Fitting a nanobody to a phage connector protein

How does a binder grip a surface where greasy patches lie right beside charges? This site on the phage gp6-like head-tail connector protein of Parvibacter caecicola mixes small alanines and larger nonpolar side chains with acidic residues along its helices, next to a largely polar loop. A binder has to cover the nonpolar parts without cutting charged groups off from water and leaving them unpaired. Every structure here, and every effect on binding, comes from computation rather than experiment.

The target sequence is: MAAQLGELDAADIPDELLFDHFRIDPEYEEPASLDFARACRAAAYDHVREAYGIDEQTMSAHPSIAIAVLAVARDMFDNRDMEGRAHSNRTVEAVMSSFDFNLI

The starting binder, a nanobody of 123 residues, is: QVQLVESGGGLVQAGGSLRLSCAASESISRFPLLGWFRQAPGPEREFVATILRSSGEPYYRNSVKGRFTISRDNAKNTVYLQMNNMKPEDTAVYYCAAFRPSGRTPLELFWYWGQGTQVTVSS

Modelled complex:
Amino acid sequence: MAAQLGELDAADIPDELLFDHFRIDPEYEEPASLDFARACRAAAYDHVREAYGIDEQTMSAHPSIAIAVLAVARDMFDNRDMEGRAHSNRTVEAVMSSFDFNLI
Amino acid sequence: QVQLVESGGGLVQAGGSLRLSCAASESISRFPLLGWFRQAPGPEREFVATILRSSGEPYYRNSVKGRFTISRDNAKNTVYLQMNNMKPEDTAVYYCAAFRPSGRTPLELFWYWGQGTQVTVSS
Repeated sequence: MAAQLGELDAADIPDELLFDHFRIDPEYEEPASLDFARACRAAAYDHVREAYGIDEQTMSAHPSIAIAVLAVARDMFDNRDMEGRAHSNRTVEAVMSSFDFNLI
Repeated sequence: QVQLVESGGGLVQAGGSLRLSCAASESISRFPLLGWFRQAPGPEREFVATILRSSGEPYYRNSVKGRFTISRDNAKNTVYLQMNNMKPEDTAVYYCAAFRPSGRTPLELFWYWGQGTQVTVSS
């Protein structure tokens, strides 16, 4: 498992990093919200992988993709109470545009 | 706009079962996240269950694991929630909810909600 940010694997983002990125404290957060955060992590991985046509090996090979997954997962988590609102995430755009370079 | 229509709510005695359905107005393969939330009297809708688009892997809040089962029928654009061994604390309005791309970019995603269906569990 990647233990440092530079070795982070999008397929294996640890709970501690997930909750820290979401700015939630697992000691005080409602258990259902923690379960939902884990669901958001999994759904975001699927979405980024499928939306950009990335194979699983490439998803794991680039820690910057893990950051994009976290950003999408946070959009899911933070916006669940606000119907019809989009979140613009420039970090995800920047990360994902760098990979268009390597696709033929 | 995505339309989500819940059905199957009602009154059930503790220990009983209900099955909720949510029919979507478009292919559910477009929803990275599709599932169920509920709201008892109080401020927030609580996560209940979701099913992942690709794998079909379910995710549940811990308190319903083993009692509730989420499933889908892609051909009917419908997601289901089978609720067994129901308890009074399961009483709530149950909402179908989906998180879907807006169509402008794959990065701009919106939540869509159904109207809700009342589930009441009597003791």

Numbering runs sequentially along each chain and follows no antibody scheme. CDR1, CDR2 and CDR3 are the nanobody's binding loops. Each variant is built on the best design so far, the running best, and compared with it.

The binder's L52, in CDR2, rests on target A42 and A43, while its L107, in CDR3, meets target Y52, V92 and E93. Would the L52Y and L107V variant bind better or worse than the starting design? Far worse, by prediction. The model cannot place this binder with confidence, so no contacts explain the loss, and neither swap can be singled out.

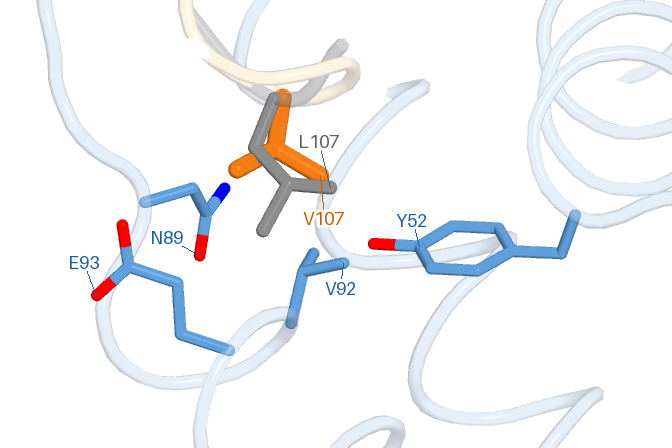
L107V is shown with target Y52, N89, V92 and E93, with the old side chain in gray, the new one in orange and the target's residues in blue. Throughout, dashed lines are the polar contacts of just the one model drawn; the description keeps to bonds found in a majority of the models.

Binder P32, in CDR1, touches target H47, and binder F110, in CDR3, lies along the target loop at G84, R85 and A86. Is the P32Y and F110E variant expected to keep, gain or lose binding? It is likely to lose binding. The glutamate keeps the loop contacts, while the tyrosine adds target D46 and a hydrogen bond to target E50. Binder S54 loses its own bond to that glutamate, and binder L33 leaves target C40 and M76, so the new contacts may come at the expense of old ones.

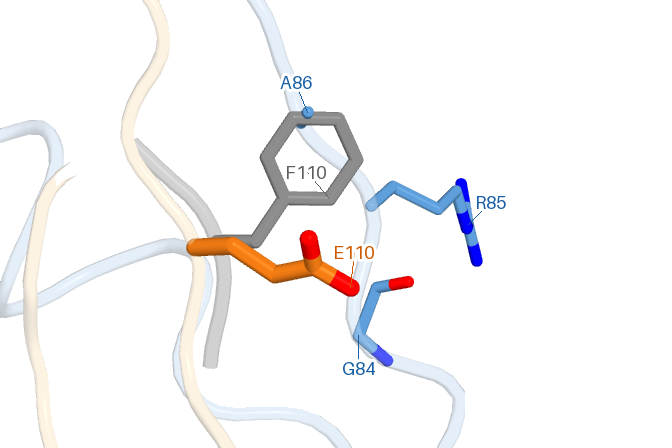
F110E is shown beside target G84, R85 and A86.

Binder Y59, in CDR2, covers target R38, A39 and A42. Does Y59F, paired with F110Y against the target loop, show enhanced affinity over the running best? No, predicted affinity is comparable. The phenylalanine keeps the same partners, and the new tyrosine holds target G84 and R85 but not A86. The hydroxyl of binder Y59 seems to contribute little.

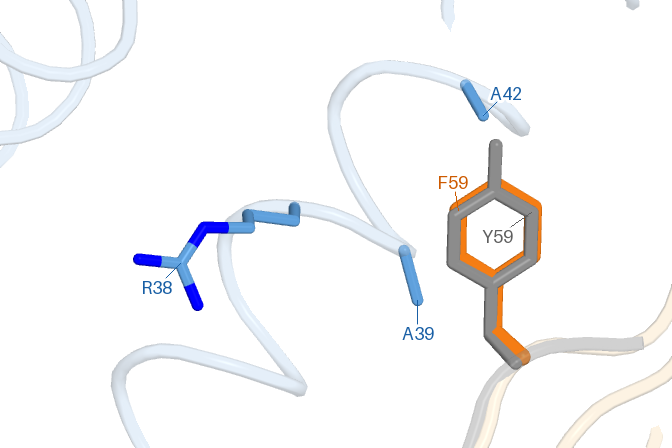
Y59F is shown with target R38, A39 and A42.

Back at binder L52, over target A42 and A43, what's the binding outcome of L52I? A predicted improvement, and this becomes the running best. Isoleucine keeps both alanines and reaches target D46, which also gains a salt bridge from binder R53, although binder L33 slips off target M76. Branching closer to the backbone may seat CDR2 better against the helix.

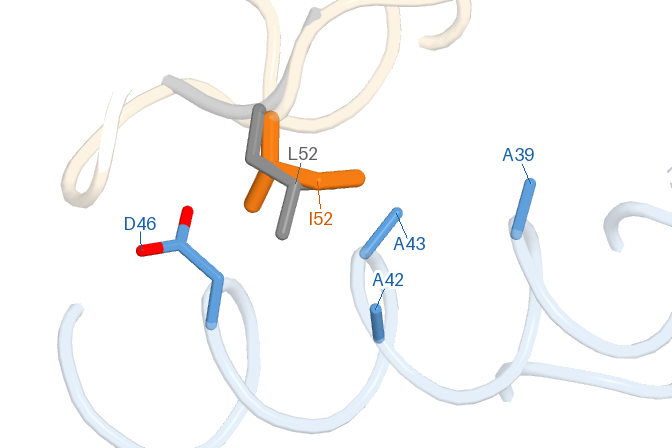
L52I is shown with target A39, A42, A43 and D46.

Binder E108, in CDR3, only grazes target H87. Can you tell me whether E108N improves or worsens binding? Neither; it looks neutral in the model and is not kept. Asparagine makes the same faint contact, and binder L107 loses touch with target Y52. A side chain so lightly engaged probably matters little, charged or not.

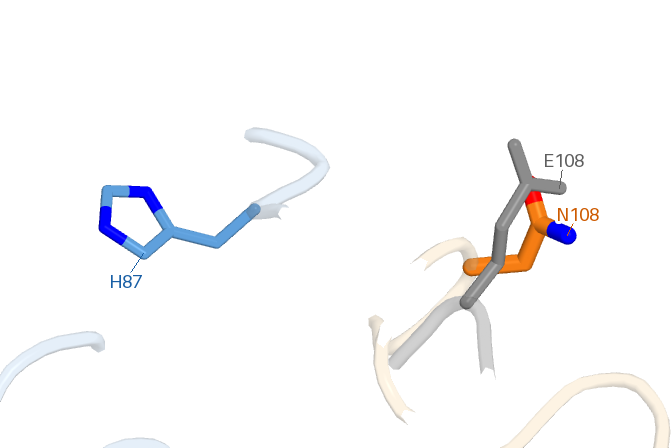
E108N is shown next to target H87.

Binder P32 still leans on target H47. Would P32Y alone bind better or worse than the running best? The prediction is far worse. The ring spreads over target D46, H47 and E50, but D46 loses both its contact with binder I52 and its salt bridge with binder R53. The bulkier residue appears to crowd CDR2 away from that aspartate.

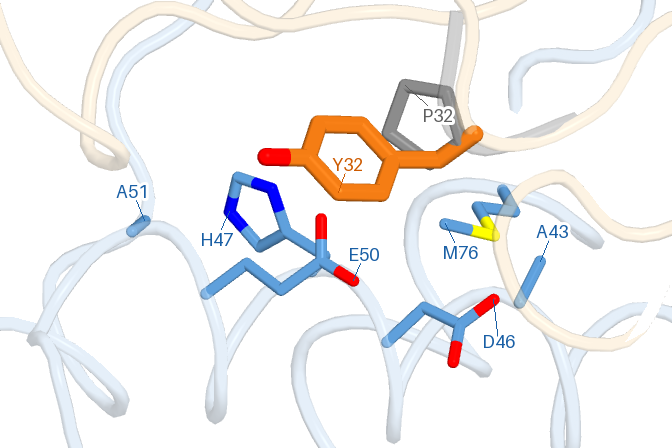
P32Y is shown among target A43, D46, H47, E50, A51 and M76.

Binder F99, in CDR3, sits against target M76. Is F99Y expected to keep, gain or lose binding? It is likely to keep it, and the running best stands. Tyrosine holds the methionine and adds a hydrogen bond to target D75. That bond may only repay the cost of taking both polar groups out of water.

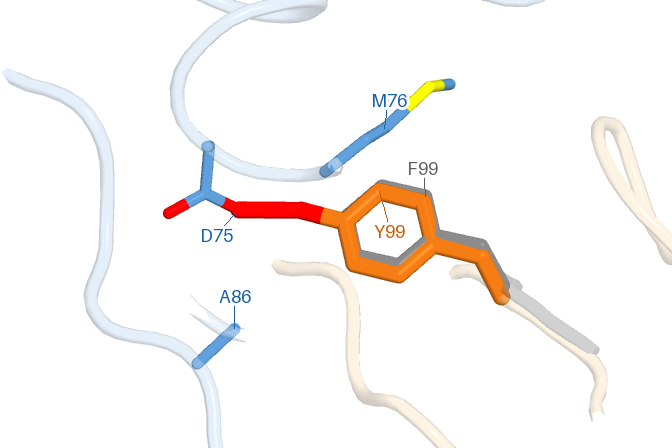
F99Y is shown with target D75, M76 and A86.

Besides binder F99 on target M76, CDR3 offers L109, which touches target H47 and forms a backbone-to-backbone hydrogen bond with target H87. Does the F99L and L109P variant show enhanced affinity? No, predicted affinity is greatly diminished, and no reliable bound arrangement emerges. Proline lacks a backbone NH and restricts the chain, so it could disrupt that pairing, but its effect cannot be separated from that of F99L.

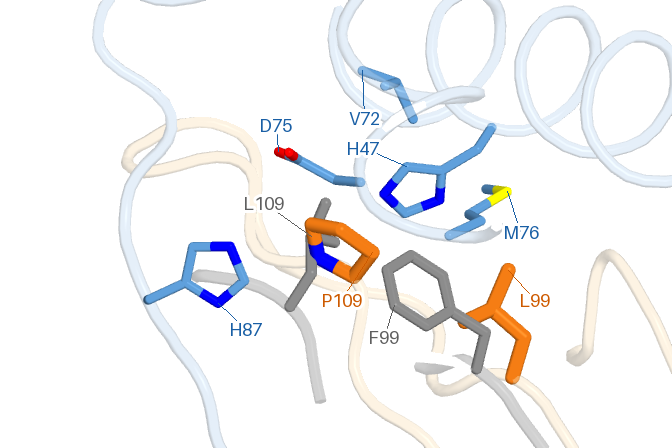
L109P and F99L are shown with target H47, V72, D75, M76 and H87.

Binder P32 contacts target H47, whereas binder T50, in CDR2, just brushes target A39. What's the binding outcome of P32I with T50N? A predicted reduction. Isoleucine touches target A43 as well as H47, asparagine skims target F36 and A39, and binder L33 loses target C40. Either a shifted CDR1 or a polar group beside a nonpolar patch could be responsible.

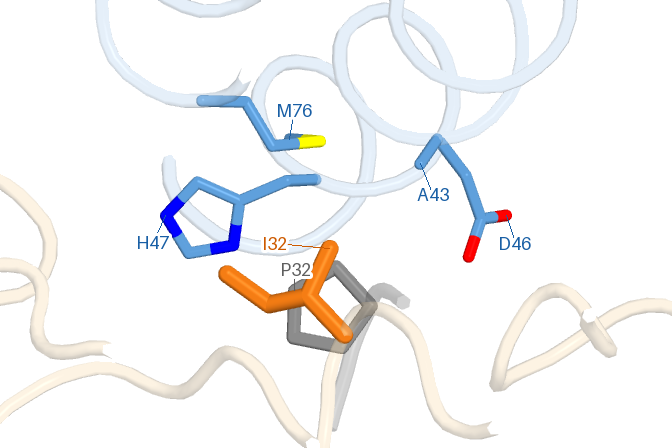
P32I is shown with target A43, D46, H47 and M76.

The ring of binder Y59 spans target R38, A39 and A42. Does Y59K improve or worsen binding? It worsens it sharply in the model. Lysine retains only target A39, and binder L33 again loses target C40. A flexible chain probably cannot cover this patch as a flat ring does, and its positive charge may be unwelcome near target R38.

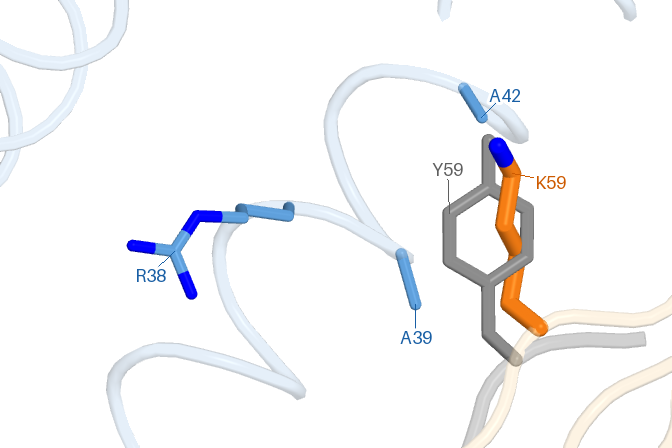
Y59K is shown with target R38, A39 and A42.

Binder F110 lies along target G84, R85 and A86. Would the F110A variant bind better or worse than the running best? Better, by prediction, so it is carried forward with L52I. Alanine keeps the same loop partners, and binder Y112 now reaches target G84. The large ring seems unnecessary, and removing it may let CDR3 settle closer.

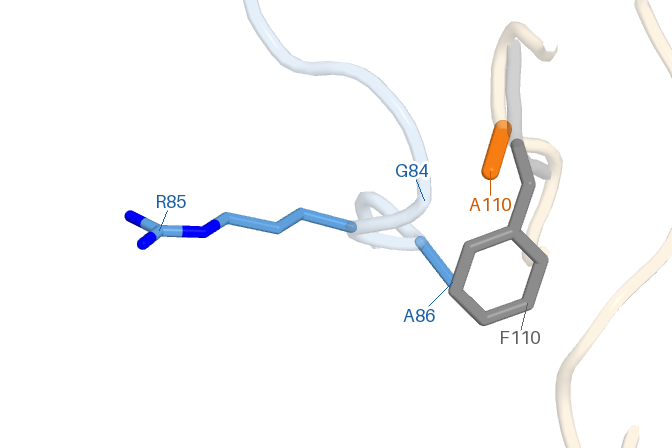
F110A is shown beside target G84, R85 and A86.

With that alanine in place, binder P32 remains against target H47. Is P32Y now expected to keep, gain or lose binding? It is likely to lose a great deal. Tyrosine touches target D46 and H47, and binder P106 and L107 pick up target L103. However, the salt bridge from binder R53 to target D46 breaks again, binder P101 leaves target H47, and binder L107 leaves target V92. The ring seems to disturb both neighboring loops.

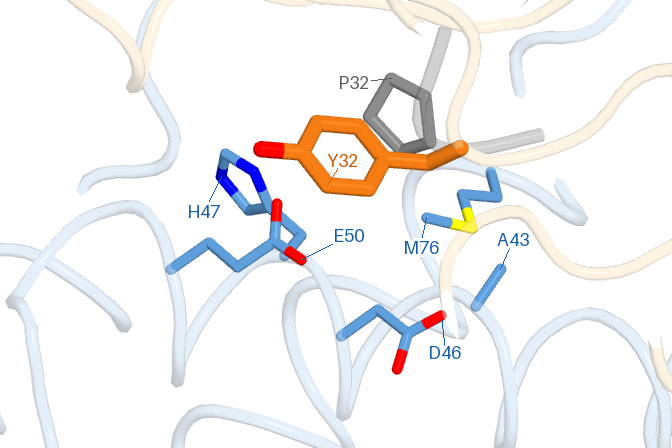
P32Y is shown among target A43, D46, H47, E50 and M76.

Binder P106, in CDR3, rests on target A51 and hydrogen-bonds through its backbone to target H47. Does P106V show enhanced affinity over the running best? No, computed affinity is comparable, and the variant is set aside. Valine preserves both interactions, while binder R53 gains contact with target E50. A small nonpolar side chain apparently does the job without proline's ring.

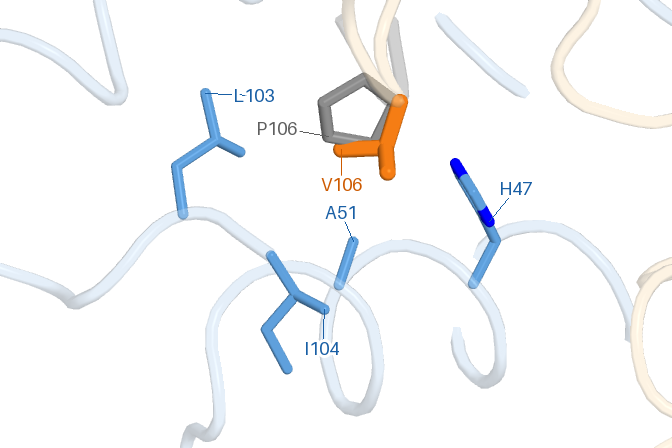
P106V is shown with target H47, A51, L103 and I104.

Binder I52 covers target A42, A43 and D46, and binder L107 meets target Y52, V92 and E93. What's the binding outcome of I52N with L107Y? A reduction, as modelled. Asparagine trades the nonpolar packing for a hydrogen bond to target D46, which loses its salt bridge with binder R53 and its bond to the backbone of binder S54. The tyrosine exchanges target Y52 for N89. Uncovering the alanines is a plausible cost, though the pairing leaves this unproven.

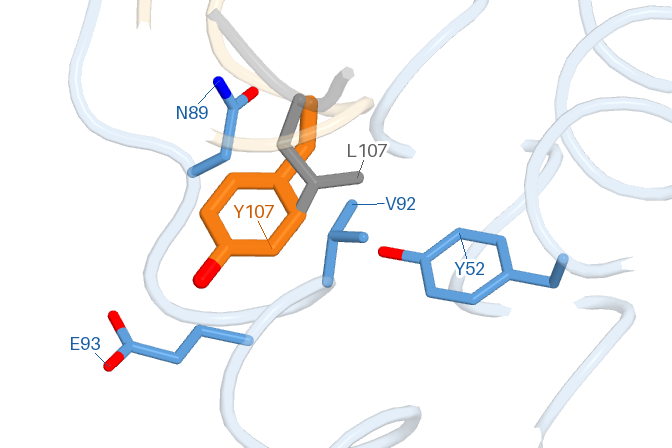
L107Y is shown with target Y52, N89, V92 and E93.

Binder E108 now sits at the fringe of target A86, H87 and S88. Can you tell me whether E108N improves or worsens binding here? Neither; the prediction is neutral again, and glutamate stays. Asparagine is just as loosely engaged. Binder E46 moves away from the like charge of target E30, while binder S54 loses its backbone bond to target D46, changes that may offset each other.

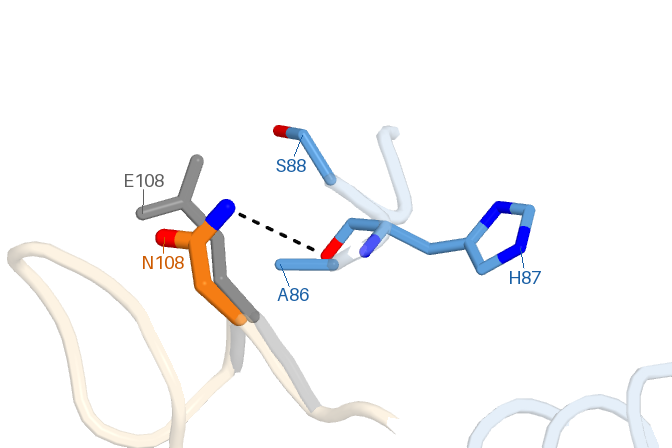
E108N is shown beside target A86, H87 and S88.

Binder S54, in CDR2, hydrogen-bonds to target D46 and E50, and binder L109 touches target H47. Would the S54V and L109Y variant bind better or worse than the running best? Neither; it is predicted to be about the same and is not adopted. Valine keeps the backbone bond to target D46 and replaces the side-chain bonds with packing. Tyrosine hydrogen-bonds to target D75 and pairs its backbone with target H87. Both swaps may be harmless, or a gain may mask a loss.

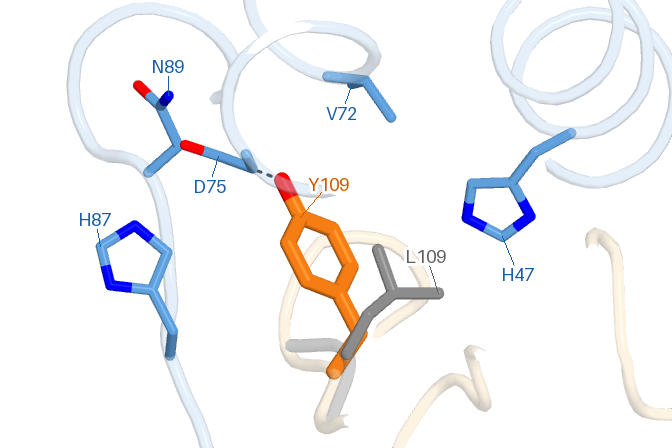
L109Y is shown with target H47, V72, D75, H87 and N89.

Binder F99 lies against target D75 and M76, and binder P106 against target H47 and A51. Is the F99V and P106V variant expected to keep, gain or lose binding? It is likely to gain, and both swaps join the running best. Binder V106 keeps the proline's interactions, while binder V99 has no lasting contact with the target and binder L109 moves onto target M76. Since P106V alone looks neutral, the gain presumably needs F99V, alone or in combination, perhaps because it makes room for that leucine.

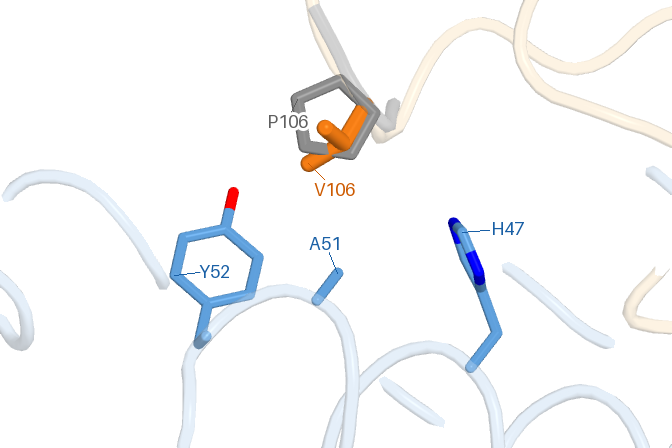
P106V is shown with target H47, A51 and Y52.

Binder R53 forms a salt bridge with target D46, and binder A110 fits against target G84, R85 and A86. Does the R53L and A110N variant show enhanced affinity? No, predicted affinity is diminished. Leucine hardly reaches the aspartate. Asparagine bonds to the backbone of target G84, but binder W111 loses its own backbone bond there, and binder Y112 loses contact too. The missing charge pair and the disturbed loop could each contribute.

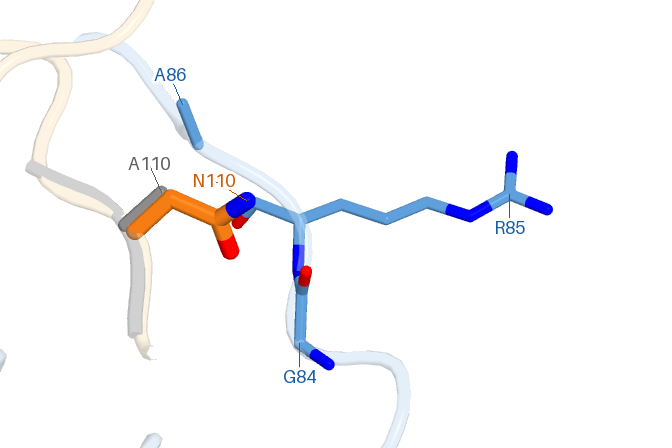
A110N is shown beside target G84, R85 and A86.

Binder S54 bonds to target D46 and E50, while binder L107 touches target Y52 and V92. What's the binding outcome of S54R with L107Y? No meaningful shift is predicted, so the running best stands. Arginine forms a salt bridge with target E50 but approaches the like charge of target R49, which may cancel the benefit. Tyrosine lies against target N89, V92 and E93.

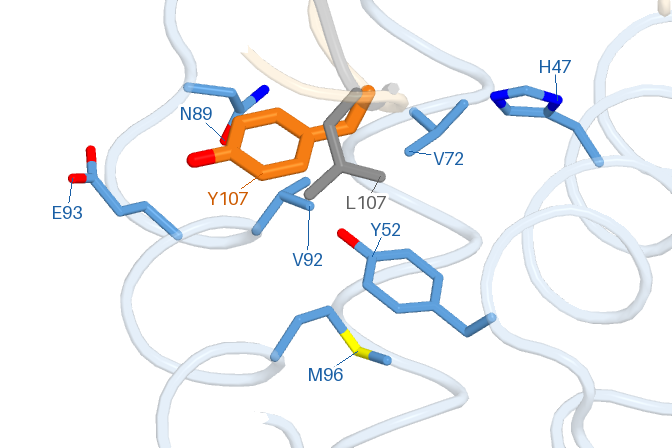
L107Y is shown among target H47, Y52, V72, N89, V92, E93 and M96.

Which design comes out best overall? It carries L52I, F99V, P106V and F110A, has a confidently modelled interface, and is predicted to bind far better than the start.

Its sequence is: QVQLVESGGGLVQAGGSLRLSCAASESISRFPLLGWFRQAPGPEREFVATIIRSSGEPYYRNSVKGRFTISRDNAKNTVYLQMNNMKPEDTAVYYCAAVRPSGRTVLELAWYWGQGTQVTVSS

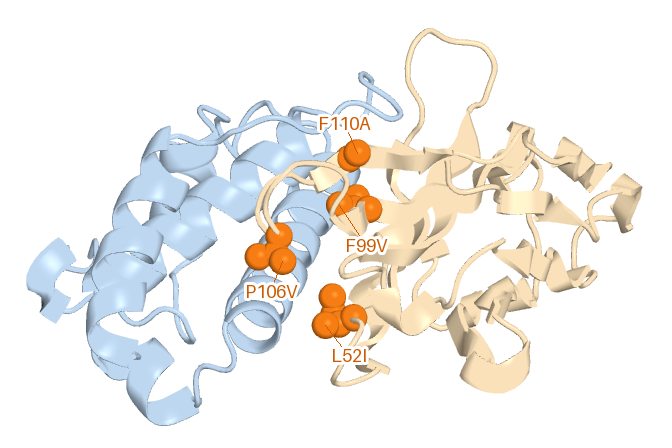
The whole final complex is shown with the target in pale blue, the binder in pale orange and the side chains that differ from the start as orange spheres.

So what does this target want from a binder? Over the target's A39, A42 and A43, the predictions favor nonpolar cover, with isoleucine at binder position 52 and an aromatic ring at 59. Beside these, they favor keeping binder R53 paired with target D46, and the compact proline at binder position 32 against target H47. Binder L33, F37, F47 and W111 surround target F36, and binder W111 and W113 hydrogen-bond to the target's backbone. These appear to carry much of the interface, although no variant tests them.

In CDR3, the predictions favor less bulk at particular places: alanine at binder position 110, and valine at 99 together with valine at 106, alongside leucines at 107 and 109. Binder position 108 accepts asparagine without benefit, and 54 seems tolerant, though it is only varied in pairs.

The predictions argue most clearly against tyrosine at binder position 32 and lysine at 59. Paired swaps also cast suspicion on tyrosine or asparagine at binder position 52, leucine at 53, proline at 109 and asparagine at 110. An added hydrogen bond is no assurance of a gain here, and the favored side chains are those that fit while leaving their neighbors' main interactions in place.